Client: The target is a helicase-associated domain-containing protein from Streptomyces.

Target sequence: MKGSGPFLRGLAALQQYAQREGHVRVPRQWTEHLPTASTGAAGAAEGGGDVSAVRLGVWLSNTRQRRENLTGEQRQALAALGVDWAA

Starting nanobody: QVQLQESGGGLVQAGGSLRLSCATSTHIYSVPATAWFRQAPGKEREFVAVLYNFTGHTDYANSVKNRFTISRDNAKNTVYLQMNSLKPEDTAVYYCAAGRRYRSKNVRDSIDNWGQGTQVTVSS

The two are predicted to dock like this:
């Protein structure tokens, strides 16, 4: 899929939200946490950058605002998850 | 229109293994979930396994947990069902299934495309 890892990470967060909530009406300030693989606690502590966290509400809003820049595949993926404006 | 084509069915003795393949006509990311269902003679089509394409999350019917594994190869637009420790009760036509649009938490409610099916027969 054209558009790199950040877009795919957004899609994963959105799919997780939709599976849990049954819809994709994501609050603007919502942060979704993706599962991380077990660390086994090599002593790693999370710093200020939690790579498992996605600011999903902002991400979805920004994606809508810039929707003319989406590829056909990206638009289809959003529509498939129930995003109405992507249809 | 997503087209789904199953392959890999056949006859196998109990305890044996088979791998089913489901090739899709489009990029797998156009489909939020791909699932396997099966139907034994005289029974309703039942859920076997699902792969959620963006999260990578999988889920299985209790009757096949720890014996079956669903996976995919994105380069080939293909989803697999690895079936190990097969039992005569697993005898059925196996269907690949996909939903082009998410409709609910229930996988079956989101399915709008089915393959033609592939026969798996497990002899005792």
């Amino acid at each position: 899929m054209k558009g790199s890892g950040p877009f795919l990470r957004g899609l994963a967060a959105l799919q997780q939200y939709a599976q849990r909530e049954g819809h994709v009406r994501v609050p603007r300030q919502w942060t979704e946490h993706l599962p991380t693989a077990s660390t086994g606690a090599a002593g790693a502590a999370e710093g200020g950058g939690d790579v498992s966290a996605v600011r999903l509400g902002v991400w979805l809003s920004n994606t809508r605002q810039r929707r003319e820049n989406l590829t056909g595949e990206q638009r289809q993926a959003l529509a498939a998850l129930g995003v109405d404006w992507a249809a | 229109q997503v087209q789904l084509q199953e392959s890999g069915g056949g006859l196998v003795q109990a305890g044996g293994s088979l791998r089913l393949s489901c090739a899709t006509s489009t990029h797998i990311y156009s489909v939020p979930a791909t699932a396997w269902f099966r139907q034994a003679p005289g029974k309703e089509r039942e859920f076997v396994a699902v792969l959620y394409n963006f999260t990578g999350h999988t889920d299985y019917a209790n009757s096949v947990k720890n014996r079956f594994t669903i996976s995919r190869d994105n380069a080939k637009n293909t989803v697999y069902l690895q079936m190990n420790s097969l039992k005569p009760e697993d005898t059925a036509v196996y269907y690949c299934a996909a939903g082009r649009r998410y409709r609910s938490k229930n996988v079956r409610d989101s399915i709008d495309n089915w393959g033609q099916g592939t026969q798996v027969t497990v002899s005792s």

Consultant: All the structures and outcomes we discuss are computed, not measured.

Client: Numbering straight along each chain, what happens with the binder's threonine 55 to alanine, in CDR2?

Consultant: Predicted binding is stronger, and this becomes the running best. Thr55 lies against the target's Ala12, Gln15 and Gln16, while Ala55 keeps only Gln15, including the hydrogen bond from its own backbone. Lost contacts don't explain a gain, but a small side chain may fit more easily against this helix.

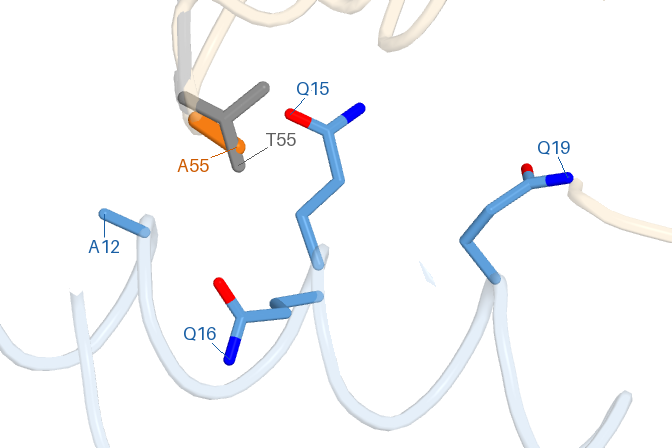
Threonine 55 to alanine, with the old side chain gray, the new one orange, and the target's Ala12, Gln15, Gln16 and Gln19 blue. The close-ups each come from a single predicted structure, whose polar contacts are dashed; the text follows the consensus of the predictions, so the two can differ.

Client: And histidine 27 to asparagine, in CDR1?

Consultant: The variant is about level by the score, so His27 stays. Histidine rests against the target's Glu73, whereas asparagine finds no lasting partner. That contact appears dispensable.

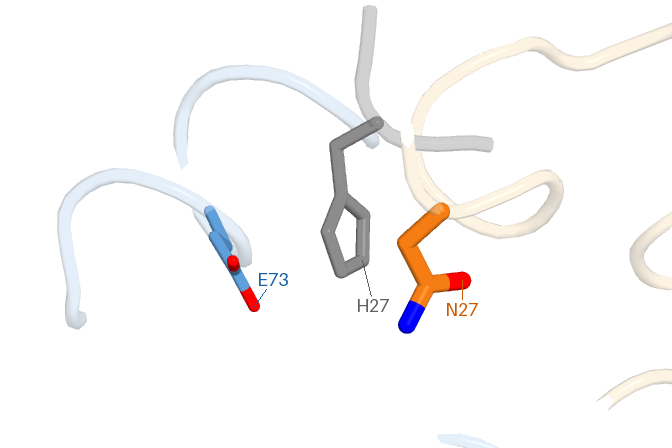
Histidine 27 to asparagine, shown with the target's Glu73.

Client: What about isoleucine 28 to leucine, alanine 33 to leucine, alanine 55 to threonine and histidine 57 to arginine together?

Consultant: That variant is inferior by the score and is set aside. Position 28 stays off the target, while Leu33 and Arg57 only graze its Gln15 and Gln19, respectively. Thr55 trades packing on the target's Gln15 for Ala12, and the binder's Ser30 gains a hydrogen bond to Gln76. Restoring threonine may hurt, given the first variant, but it isn't isolated here.

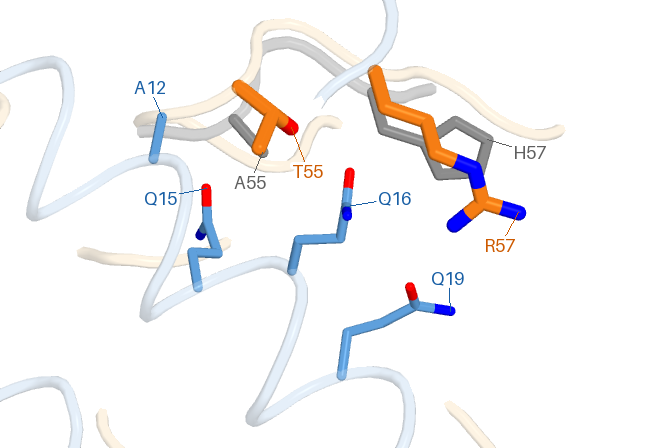
Alanine 55 to threonine and histidine 57 to arginine, with the target's Ala12, Gln15, Gln16 and Gln19.

Client: How do tyrosine 29 to phenylalanine, serine 30 to valine, proline 32 to glycine and tyrosine 52 to threonine fare?

Consultant: Predicted binding is far weaker, with no reliable placement on the target. In the running best, Tyr29 meets the target's Met1, Leu11 and Ala77, Ser30 brushes Gln76 and Ala80, Pro32 engages Gln15 and Ala80, and Tyr52 covers Gln15 and Gln19. Glycine could loosen CDR1 and threonine lacks tyrosine's reach, but the swaps can't be judged separately.

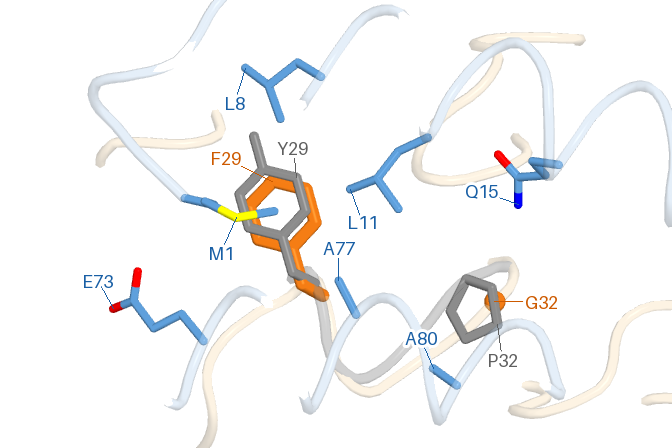
Tyrosine 29 to phenylalanine and proline 32 to glycine, with the target's Met1, Leu8, Leu11, Gln15, Glu73, Ala77 and Ala80.

Client: What does tyrosine 102 to phenylalanine do in CDR3?

Consultant: It is far superior by the score and takes over as the running best. Phe102 keeps tyrosine's contacts with the target's Ala18 and Leu81, adding Gly22 and a hydrogen bond between its backbone and that of Ala80. The binder's Lys105 also settles against Gly22. This patch is largely nonpolar, so shedding the hydroxyl probably lets the ring sit better without burying a polar group.

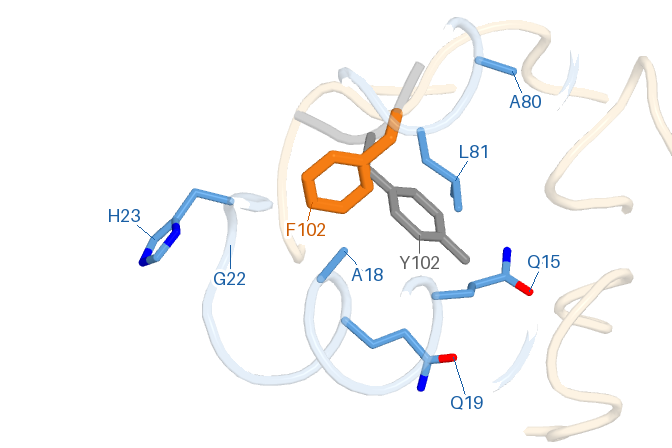
Tyrosine 102 to phenylalanine, among the target's Gln15, Ala18, Gln19, Gly22, His23, Ala80 and Leu81.

Client: And phenylalanine 102 to methionine?

Consultant: Predicted binding weakens, so Phe102 stays. Methionine holds on to the target's Leu81 and the backbone bond with Ala80, but leaves Ala18 and Gly22 for Gln15 and Gln19. A flexible nonpolar chain seems to fill this spot less well than a flat ring.

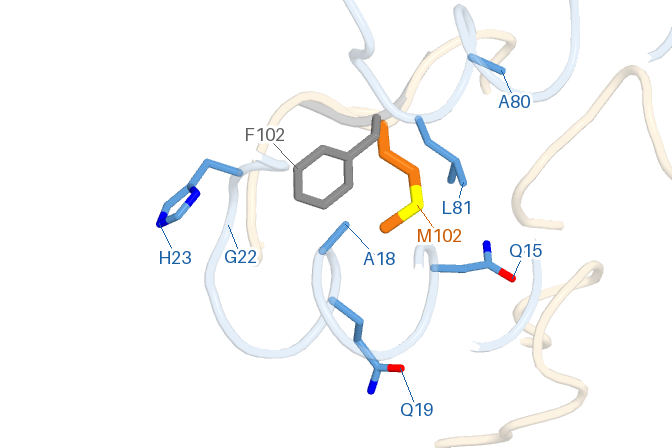
Phenylalanine 102 to methionine, among the target's Gln15, Ala18, Gln19, Gly22, His23, Ala80 and Leu81.

Client: What about lysine 105 to arginine, also in CDR3?

Consultant: Predicted binding is essentially unchanged, and the running best keeps lysine. Both residues touch the target's Gly22, and arginine also lies along Gln19 and hydrogen-bonds to the backbone of Arg20. Those extra contacts bring no clear benefit.

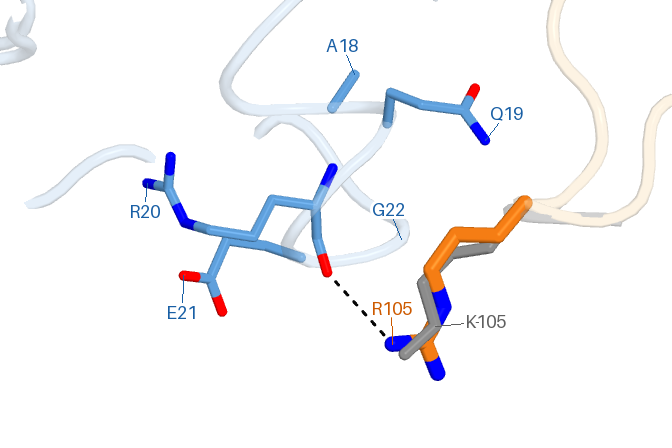
Lysine 105 to arginine, beside the target's Ala18, Gln19, Arg20, Glu21 and Gly22.

Client: Suppose we combine phenylalanine 54 to tyrosine, alanine 55 to glycine, arginine 100 to glutamate and phenylalanine 102 to leucine?

Consultant: By the score, that is far inferior. Tyr54 keeps phenylalanine's contacts but brings a hydroxyl toward the target's nonpolar Leu11, Ala77 and Leu81. Gly55 loses packing on the target's Ala12 and Gln15, and Leu102 loses Ala18 and Gly22. Position 100 still just skims the target's Ala80, while the binder's Arg101 gains a hydrogen bond to the Ala79 backbone. Poorer nonpolar packing is a plausible cause, though no swap is isolated.

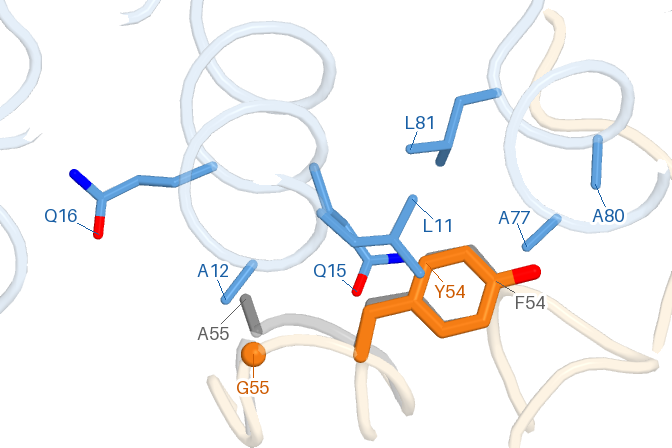
Phenylalanine 54 to tyrosine and alanine 55 to glycine, with the target's Leu11, Ala12, Gln15, Gln16, Ala77, Ala80 and Leu81.

Client: How about proline 32 to valine, asparagine 53 to isoleucine, arginine 100 to glycine and lysine 105 to arginine?

Consultant: This variant has stronger predicted binding, and all four swaps enter the running best. Val32 keeps proline's contact with the target's Ala80 and backbone bond to Gln15, and adds Leu81. Arg105 retains the target's Gly22, lies along Gln19, and hydrogen-bonds to Gln19 and the Arg20 backbone. Positions 53 and 100 remain marginal, and Ala55 loses the target's Ala12. Valine's added packing may help, since Arg105 alone changes little, but the credit belongs to the set.

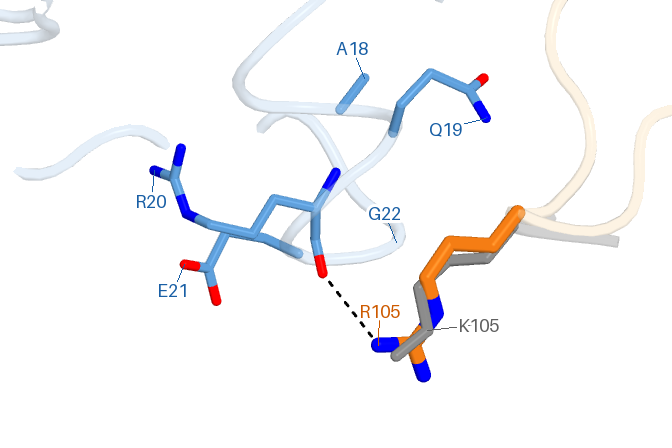
Lysine 105 to arginine in this combination, beside the target's Ala18, Gln19, Arg20, Glu21 and Gly22.

Client: What comes of phenylalanine 54 to glutamine, in CDR2?

Consultant: Predicted binding becomes far weaker, and no dependable pose emerges. Phe54 nestles among the target's Leu11, Gln15, Ala77 and Leu81, with its backbone bonded to Gln15. Glutamine could in principle make that backbone bond, so the likely loss is the large nonpolar ring bridging these helices.

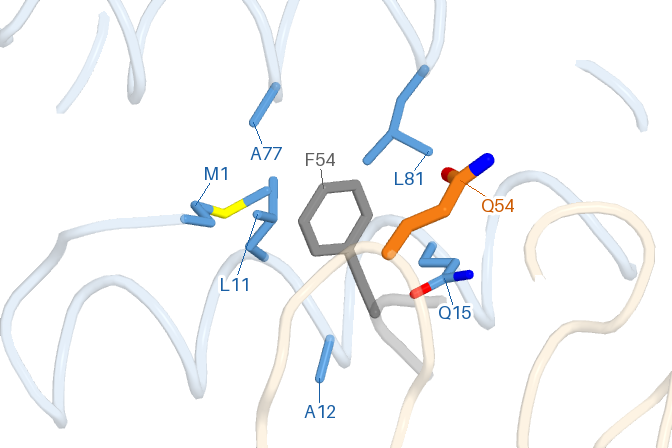
Phenylalanine 54 to glutamine, with the target's Met1, Leu11, Ala12, Gln15, Ala77 and Leu81.

Client: And valine 32 to tyrosine, in CDR1?

Consultant: It is inferior by the score, so valine stays. Tyr32 keeps the target's Leu81 and the backbone bond to Gln15, adds packing on Gln15 and Gln19, and hydrogen-bonds to Gln19, but gives up Ala80. The binder's Phe102 also picks up the target's His23. Despite the new contacts, a compact residue against Ala80 seems to fit better.

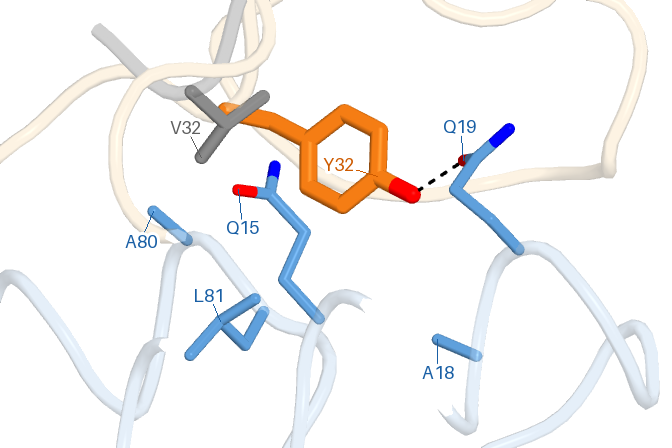
Valine 32 to tyrosine, with the target's Gln15, Ala18, Gln19, Ala80 and Leu81.

Client: What about tyrosine 52 to asparagine, in CDR2?

Consultant: The swap weakens predicted binding and isn't kept. Tyr52 spans the target's Gln15 and Gln19 and hydrogen-bonds to the latter. Asparagine touches only Gln15, probably being too short to cover both. A new contact between the binder's Phe54 and the target's Leu8 doesn't compensate.

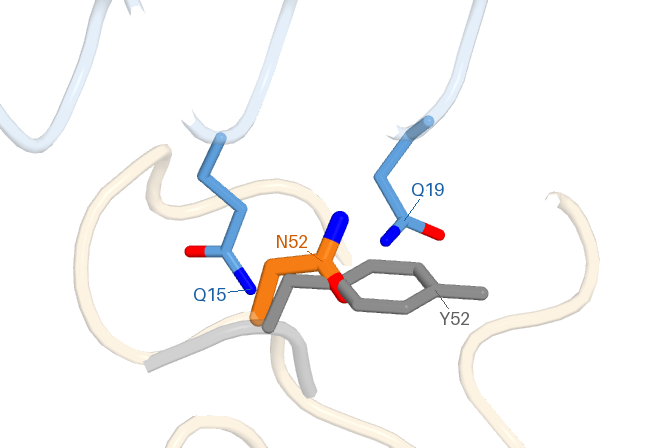
Tyrosine 52 to asparagine, next to the target's Gln15 and Gln19.

Client: Take tyrosine 52 to arginine, isoleucine 53 to leucine, glycine 100 to leucine and serine 104 to aspartate. What then?

Consultant: The result is far inferior by the score. Arg52 preserves packing and hydrogen bonding with the target's Gln19 but drops Gln15. Positions 53 and 100 stay peripheral, and Asp104 loses serine's faint touch on Gln19. Losing the ring at 52 may contribute, but these modest contact changes don't account for so large a drop.

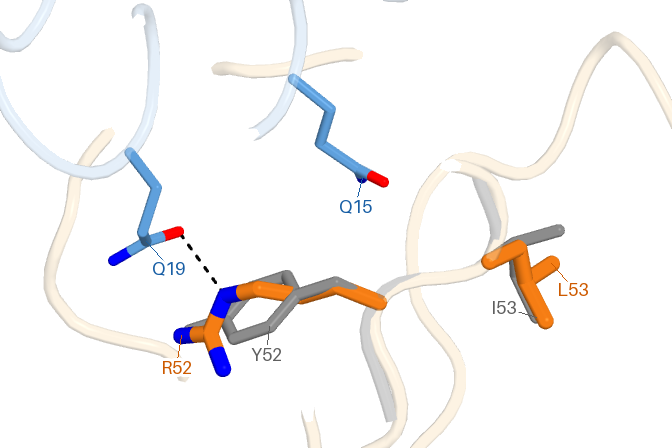
Tyrosine 52 to arginine and isoleucine 53 to leucine, with the target's Gln15 and Gln19.

Client: And tyrosine 52 to threonine, phenylalanine 54 to glutamine, glycine 100 to histidine and serine 104 to glutamate?

Consultant: Far weaker binding is predicted, without a trustworthy pose. CDR2 loses both the ring over the target's Gln15 and Gln19 and the ring against Leu11, Ala77 and Leu81. Gln54 alone has a similar effect, so this says little about positions 100 and 104, which only skirt the target in the running best.

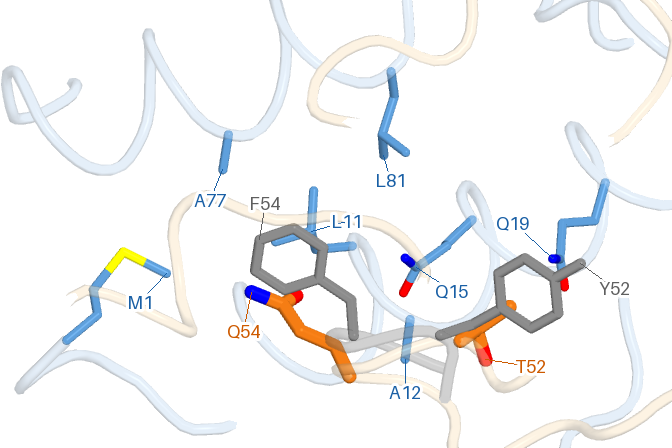
Phenylalanine 54 to glutamine and tyrosine 52 to threonine, with the target's Met1, Leu11, Ala12, Gln15, Gln19, Ala77 and Leu81.

Client: How does histidine 57 to phenylalanine turn out, in CDR2?

Consultant: It comes out far inferior by the score, and its position on the target is uncertain. In the running best, His57 leans on the target's Gln16 and hydrogen-bonds to it. Phenylalanine offers a ring without polar atoms, which suggests that the hydrogen bond, or histidine's smaller size, matters here.

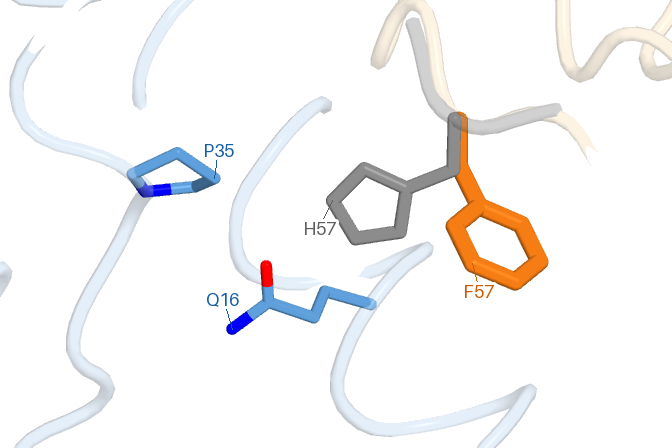
Histidine 57 to phenylalanine, overlaid on the earlier design's pose, with the target's Gln16 and Pro35.

Client: What about valine 32 to alanine, isoleucine 53 to asparagine, alanine 55 to threonine and histidine 57 to arginine?

Consultant: Predicted binding is weaker, so the running best stands. Ala32 and Asn53 keep their predecessors' contacts, and Thr55 adds the target's Ala12 and Gln16, but Arg57 abandons Gln16 and merely brushes Gln19. CDR3 also changes its hold: the binder's Arg101 takes the backbone bond with the target's Ala80 from Phe102 and touches Gly82, while Phe102 loses Leu81 and Arg105 loses Gly22. Any of these losses could contribute.

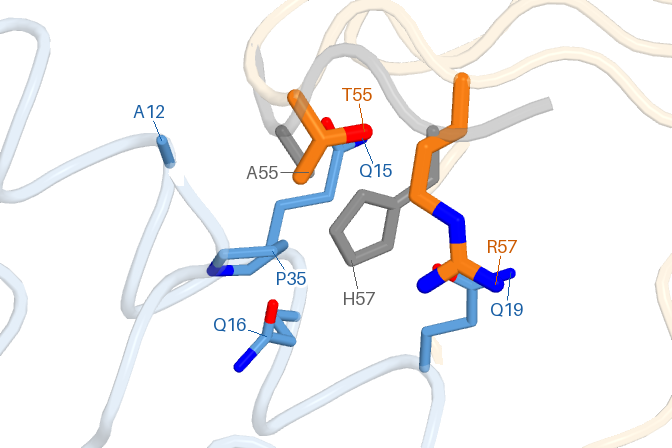
Alanine 55 to threonine and histidine 57 to arginine, with the target's Ala12, Gln15, Gln16, Gln19 and Pro35.

Client: And tyrosine 29 to asparagine, tyrosine 52 to aspartate, phenylalanine 54 to valine and phenylalanine 102 to alanine?

Consultant: That variant is far inferior by the score, with no credible pose. Smaller side chains replace Tyr29 at the target's Met1, Tyr52 at Gln15 and Gln19, and both phenylalanines around Leu81. Stripping these rings probably removes much of the packing surface, though their individual shares are unknown.

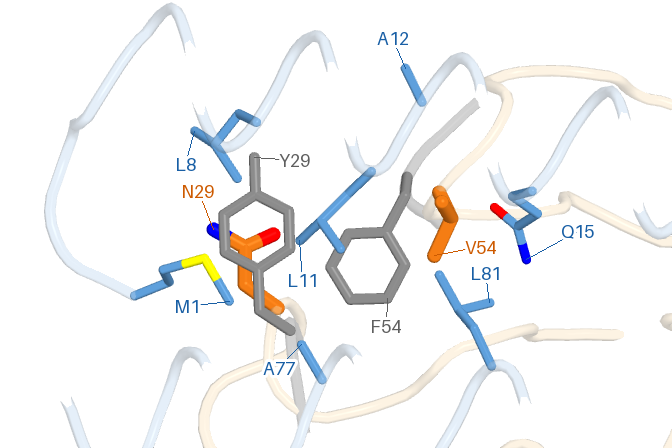
Phenylalanine 54 to valine and tyrosine 29 to asparagine, overlaid on the earlier design's pose, with the target's Met1, Leu8, Leu11, Ala12, Gln15, Ala77 and Leu81.

Client: Which design is best overall?

Consultant: The one carrying Val32, Ile53, Ala55, Gly100, Phe102 and Arg105. Its predicted binding is far stronger than the starting nanobody's, and its interface is modelled with confidence.

Final sequence: QVQLQESGGGLVQAGGSLRLSCATSTHIYSVVATAWFRQAPGKEREFVAVLYIFAGHTDYANSVKNRFTISRDNAKNTVYLQMNSLKPEDTAVYYCAAGGRFRSRNVRDSIDNWGQGTQVTVSS

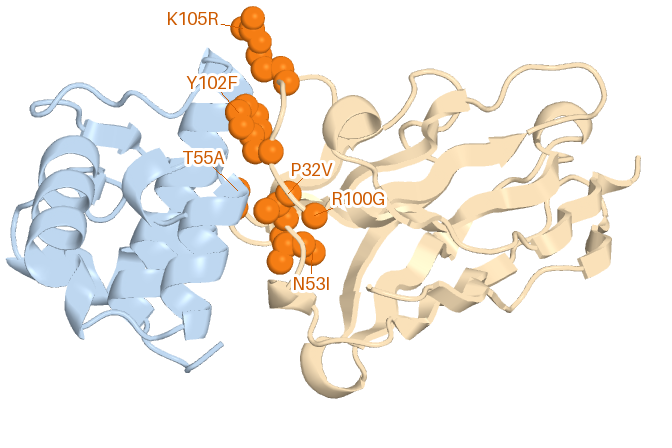
The whole final complex, with the target pale blue, the binder pale orange, and side chains that differ from the start as orange spheres.

Client: So what does this target want from a binder?

Consultant: The predictions favor nonpolar rings on either side of the target's Leu81: the binder's Phe54 against Leu11 and Ala77, and Phe102 against Ala18 and Gly22. Around them, they favor a compact residue at 32 against the target's Ala80, and alanine over threonine at 55. The binder's backbone at 32, 54 and 55 hydrogen-bonds to the target's Gln15, and at 102 to Ala80.

The target's glutamines suit rings that can also hydrogen-bond, with the binder's Tyr52 at Gln19 and His57 at Gln16. Position 105 accepts lysine or arginine, and the contact at 27 seems optional.

The predictions disfavor glutamine at 54, tyrosine or methionine at 102, bulky tyrosine at 32, short asparagine at 52 and phenylalanine at 57. Extra contacts alone don't reliably strengthen predicted binding, and the side chain's fit to its patch appears to matter more.